The target is a PLAT domain-containing protein.

Target sequence: MALHELTLDKLQHFTLLATTTITATGDQAAVDLAGYEGDVQIILSGTAAGAGADLTFRIEESDASGGTYTAATGGGFTVLGNAAYKEVITLNSNDLKRYIRLSCTAETGTASSSVTCFGFGLKKYG

Starting binder sequence: DFDDKNYRIFPMKDVVVAIAEDGSLVVISRKTGEIIADVNLDEEDAKKLMAFLEKKAKEAIEKDQ

Modelled complex:
Amino acid sequence: MALHELTLDKLQHFTLLATTTITATGDQAAVDLAGYEGDVQIILSGTAAGAGADLTFRIEESDASGGTYTAATGGGFTVLGNAAYKEVITLNSNDLKRYIRLSCTAETGTASSSVTCFGFGLKKYG
Amino acid sequence: DFDDKNYRIFPMKDVVVAIAEDGSLVVISRKTGEIIADVNLDEEDAKKLMAFLEKKAKEAIEKDQ
């Protein structure tokens, strides 16, 4: 089957964090969810943070790309600790503000993890 | 490696996504052909994501008819 015959222009991927070593708290670049409809699923993946080390991530939201971000409801990930980590969460884009970002809100124990975060959703008009 | 182990293929606007029930998830850039994500989910999360993508793909196709 030729993939171009089944290209689904409305089905979209977005990157919240391209694979990067995370060792400290910090906020990633915003993603514009304008035009998304219904649920999005977001994947957080990371290598073990280290013995006695933890990283805590959450999805944050704002009405403006450069504005004040607050925690998105249901957007918290479990602690990334001393094991390889993967989590898939579901958020409804209709309940989110226009801009979302990944934020590392806590670091302990000299954590170091190679972290990737991305998502999928349906855009109403492609 | 990306072998033929019953991947479901989701061709999207800017990427192609391949996901298998065993948890393999690969995201490939259409522009460059490079793998931009290669993640091993557990089976429960892989089935959840696959079901999500299948539902959204069906919705997208039905709206085009």

All structures and binding effects described here come from computational prediction, and none from experiment.

## E59D and A60K

In the prediction, the binder edits E59D and A60K together appear strongly detrimental to binding. Both sit in the binder's helix, where E59 only brushes target L122 and A60 brushes target K10 and L122. The shorter D59 makes no lasting contact, while K60 lies against target K10, bringing positive charges together. That repulsion may contribute, although the pairing hides each edit's share. The parent sequence, meaning the best design so far, stays as it is.

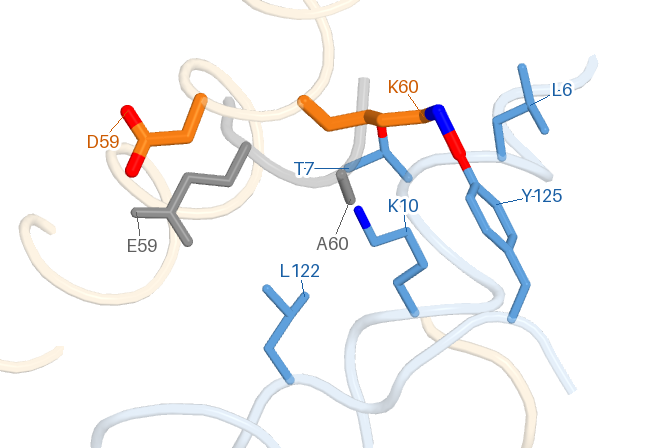
A60K and E59D near target K10 and L122, with old side chains gray, new ones orange and target residues blue. Dashes in these pictures mark polar contacts in a single prediction; the discussion ignores those that don't recur across predictions.

## V17I and R30H

When you put V17I and R30H into the binder, predicted affinity falls sharply. On the binder's second strand, I17 rests on target F120 just as valine does. The clearer change is in a loop, where R30 touches and hydrogen-bonds to target T7, and H30 does neither. Histidine may lack the reach, though the bulkier isoleucine could also matter. Neither edit is kept.

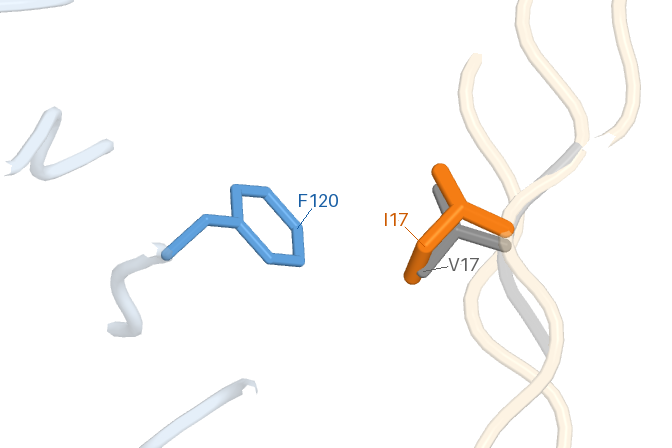
V17I beside target F120.

## L49T

The modelled effect of L49T on binding is roughly neutral. From the binder's helix, L49 lies against target Q41, I43 and F120. Threonine keeps the F120 contact, gives up I43 and hydrogen-bonds to Q41. The new polar interaction plausibly offsets the lost hydrophobic surface, but with no net gain the parent sequence keeps leucine.

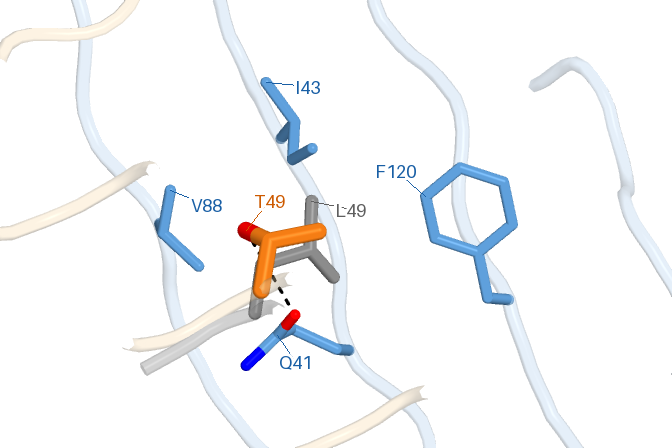
L49T among target Q41, I43, V88 and F120.

## I9Y and A37V

If I9Y and A37V are engineered into this binder, the target is expected to find it a looser partner. Position 9, on the first strand, has no persistent target contact with either side chain. On the fourth strand, V37 touches target F118 as alanine does, but binder V27 and V39 both lose contact with that ring. The branched valine may crowd its neighbors, though an indirect effect of Y9 is also possible. Both edits are dropped.

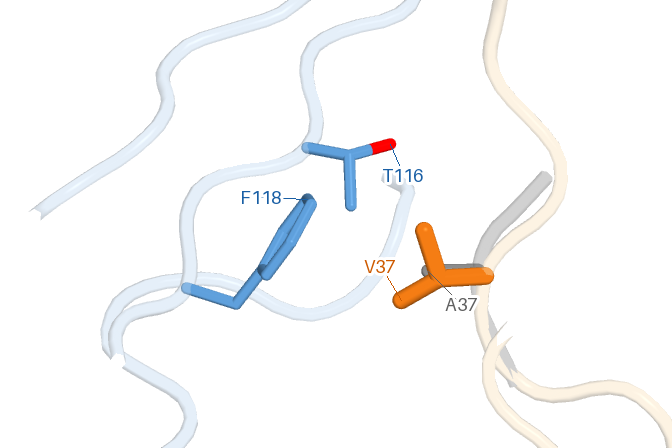
A37V next to target T116 and F118.

## K48E

Note on K48E: computed binding stays about where it is. In the binder's helix, K48 leans on target Q41 and hydrogen-bonds to the backbone of target V88. Glutamate replaces these with a hydrogen bond to Q41. Since reversing the charge matters so little, the site probably does not depend on a positive residue. The parent sequence retains K48.

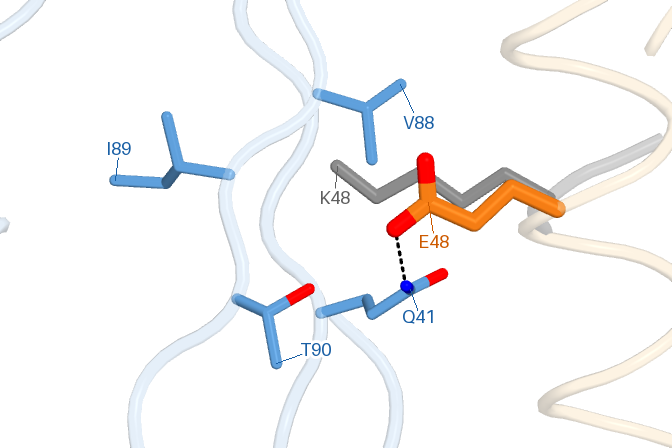
K48E near target Q41 and V88.

## L41E

If L41E is applied to the binder, binding is predicted to go down steeply. L41 sits in the loop before the helix, nestled against target K86 and V88. Glutamate only skims these and target I43 and E87, forming no salt bridge with K86. The likely explanation is that this spot needs a well-fitting hydrophobic side chain to cover V88 and the hydrocarbon stem of K86. Leucine stays.

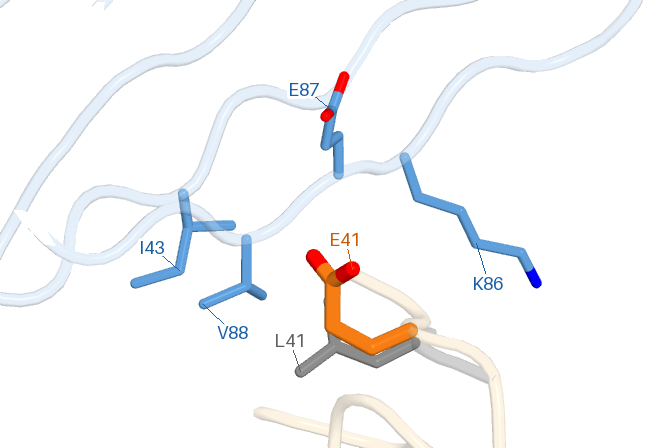
L41E beside target I43, K86, E87 and V88.

## L49F and A60P

The pair L49F and A60P appears detrimental to predicted binding. F49 keeps leucine's contacts with target I43 and F120 but loses Q41, and nearby binder L53 comes off F120. P60 only grazes target L122. The aromatic ring may be too bulky for its site, and proline, which lacks a backbone NH, may distort the helix. This mutant cannot separate those explanations and is set aside.

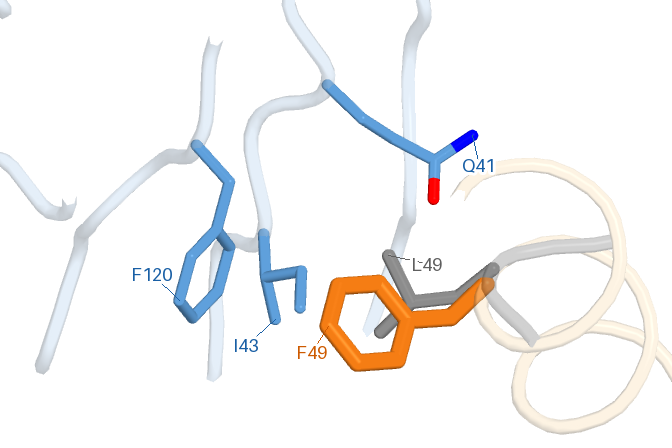
L49F against target Q41, I43 and F120.

## K48N and A57F

When you put K48N and A57F into the binder, modelled affinity roughly holds. N48 loses the hydrogen bond to the backbone of target V88 and has only a glancing contact with Q41, which agrees with K48E in suggesting that lysine is dispensable. Further along the helix, A57 brushes target L8 and L11, whereas F57 settles onto L11. The added contact brings the pair no net benefit, so the parent sequence is unchanged.

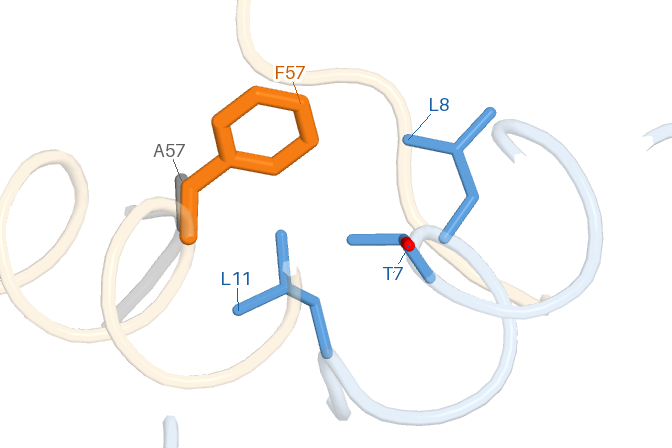
A57F near target T7, L8 and L11.

## K13R and V27A

The computed effect of K13R and V27A on binding is severely detrimental. In the loop after the binder's first strand, R13 keeps lysine's contact with target D9, but the backbone hydrogen bond to target L11 disappears. On the third strand, V27 touches target H13 and F118, and alanine reaches neither. A gap over these rings is a plausible cause, although the loop change may share in the loss. Neither edit is carried forward.

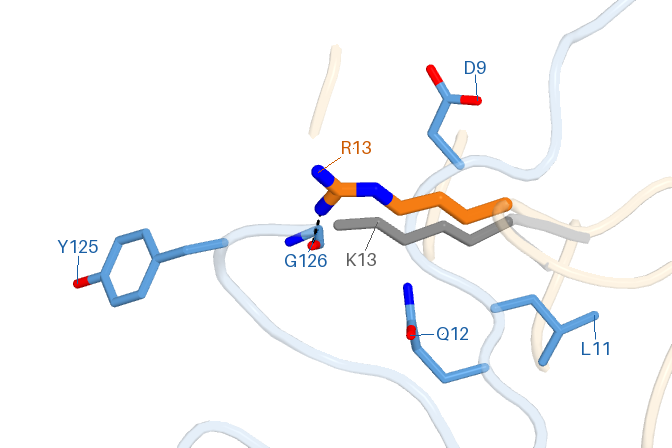
K13R near target D9, L11 and Q12.

## L25F and K63E

If L25F and K63E are engineered into this binder, the target is predicted to find it a much looser partner. On the third strand, F25 extends leucine's contact with target F118 to include F120, while binder V27 loses target H13. Near the helix end, K63 forms a salt bridge with target E37, and E63 forms one with target K124 instead. The new contacts look reasonable and do not readily explain the drop, though F25 may crowd the strand's fit. The mutant is discarded.

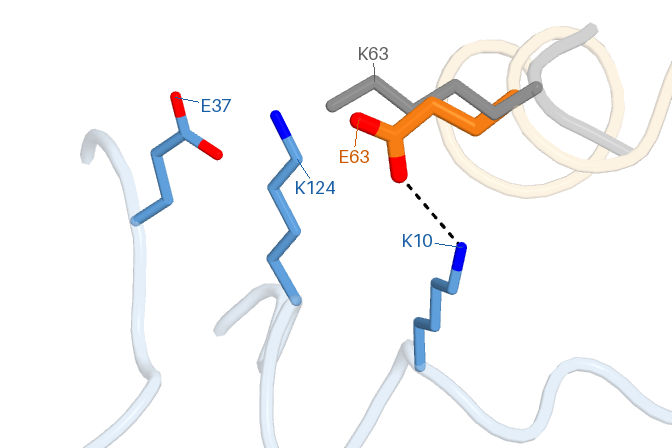
K63E among target K10, E37 and K124.

## D3Y and E59R

Note on D3Y and E59R: predicted binding goes up. Position 3, in the binder's opening loop, stays out of regular contact with the target before and after. In the helix, R59 turns a faint touch on target L122 into a firm contact and adds a salt bridge with target E37. Arginine suits this spot, with a long stem for the leucine and a positive tip for the glutamate. It is the likelier source of the gain, but is not tested alone. Both edits enter the parent sequence.

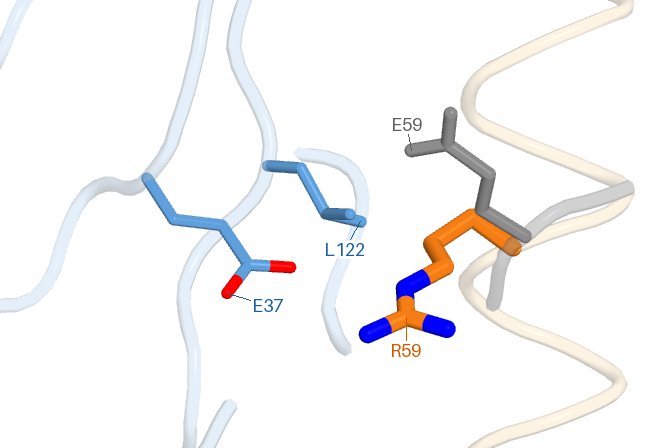
E59R beside target E37 and L122.

## L41V and A60L

If L41V and A60L are applied to the new parent sequence, binding is expected to go down sharply. V41 still touches target V88, and L60 presses on target T7, K10 and L122, making more contact than alanine does. Elsewhere on the helix, however, binder K48, L49 and F52 lose target Q41, F120 and V40, respectively. Extra bulk at 60 may shift the helix, or the shorter valine may support it less well. Neither edit is kept.

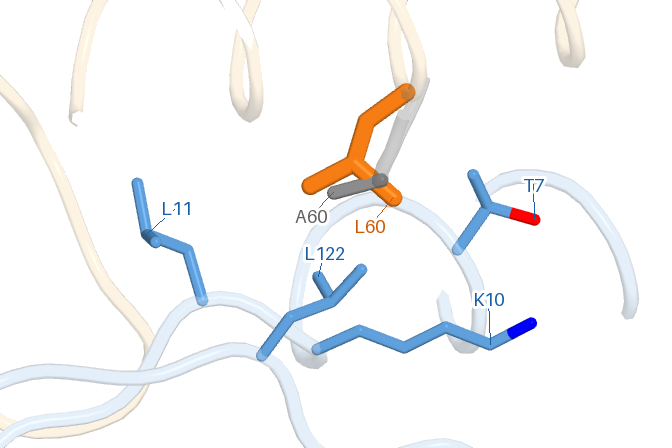
A60L among target T7, K10, L11 and L122.

## A57W and A60W

In the model, A57W and A60W appear highly detrimental to binding. Both alanines make only light contact with the target, and both tryptophans lie against target L8. Meanwhile binder R59 loses target L122 and binder K48 loses target Q41. The large rings probably force the helix to sit differently. Phenylalanine is tolerated at 57, and every mutant altering 60 fares worse, so suspicion leans toward 60, although it is never edited alone. Both alanines remain.

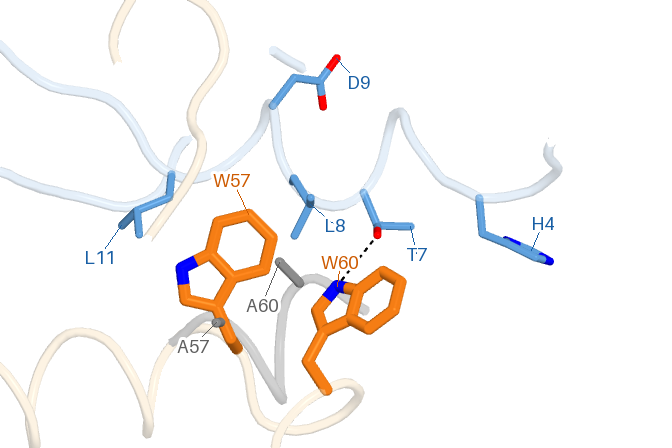
A60W and A57W near target T7, L8 and L11, with the old binder laid onto the new pose.

## P11A and I61E

When you put P11A and I61E into the binder, computed affinity falls. P11, on the first strand, lies against target L6, T7 and L8 and shares a backbone hydrogen bond with L8. Alanine retains only a slight touch on L8. In the helix, I61 also covers L8, whereas E61 contacts target T7 instead. Both edits strip hydrophobic cover from the same target loop, which probably accounts for the decline. The parent sequence keeps P11 and I61.

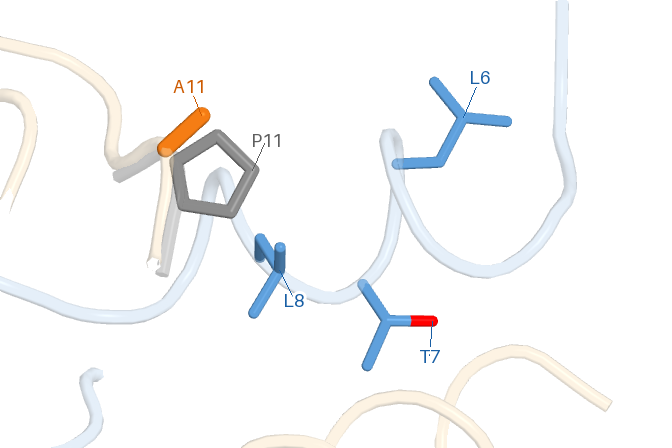
P11A alongside target L6, T7 and L8.

## V15I and L49W

The predicted effect of V15I and L49W on binding is strongly detrimental. In the parent sequence, V15 on the second strand meets target H13, and L49 meets target Q41, I43 and F120. The mutant cannot be placed reliably on the target, so its contacts are unknown. Overcrowding by tryptophan would fit the results with threonine and phenylalanine at 49, but V15I cannot be excluded. Both edits are dropped.

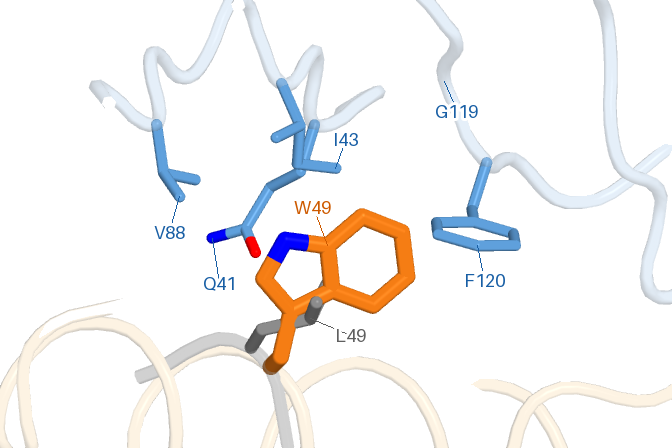
L49W near target Q41, I43 and F120, with the mutant laid onto the earlier design's pose.

## K63L

If K63L is engineered into this binder, the target is expected to find it a tighter partner. In the parent sequence, K63 near the helix end touches target K10 and K124 and forms a salt bridge with target E37. Leucine gives up the bridge but keeps both lysine contacts. It probably covers their hydrocarbon stems without adding positive charge beside them, while binder R59 still pairs with E37. The edit is kept.

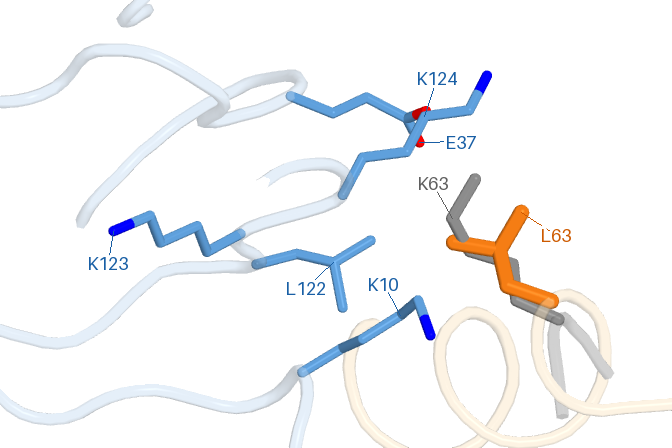
K63L among target K10, E37 and K124.

## What the target wants

The best design carries D3Y, E59R and K63L. It is predicted to bind better than the starting binder, and its interface is modelled with confidence.

Final binder sequence: DFYDKNYRIFPMKDVVVAIAEDGSLVVISRKTGEIIADVNLDEEDAKKLMAFLEKKAKRAIELDQ

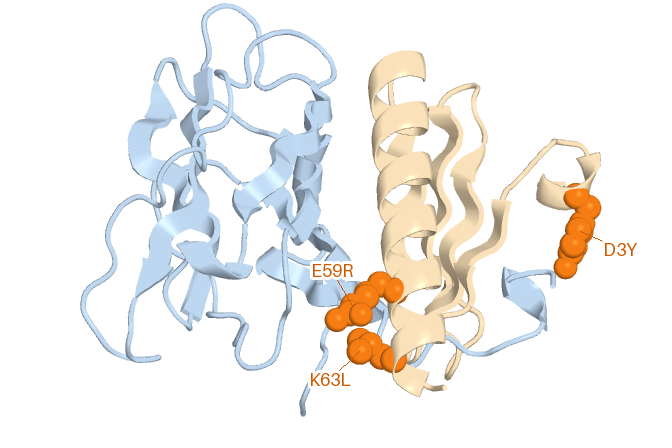
The whole final complex, with the target pale blue, the binder pale orange and side chains that differ from the start as orange spheres.

The predictions favor closely fitting hydrophobic side chains over the target's strands. Binder L25, V27, A37 and V39 cover target F118, and binder M12, V17, L49, F52 and L53 surround target F120. Binder L41 covers target V88 and K86, and replacing it with glutamate is costly even on its own.

Along the target loop from L6 to K10, the predictions favor keeping binder P11 and I61 for hydrophobic contact and R30 for its hydrogen bond to target T7. Near the helix end, they favor a long positive side chain at 59 to reach target E37 and an uncharged leucine at 63 against target K10 and K124. Binder D64 supplies a salt bridge to K10.

Position 48 tolerates different polar residues, 49 accepts threonine and 57 accepts phenylalanine, all without predicted gain. The changes to avoid are aromatic rings at 25 or 49, extra bulk at 37, a smaller residue at 27 and replacements for A60. These warnings come from paired edits, so each is tentative, but together they suggest that a side chain must fit its space without displacing its neighbors.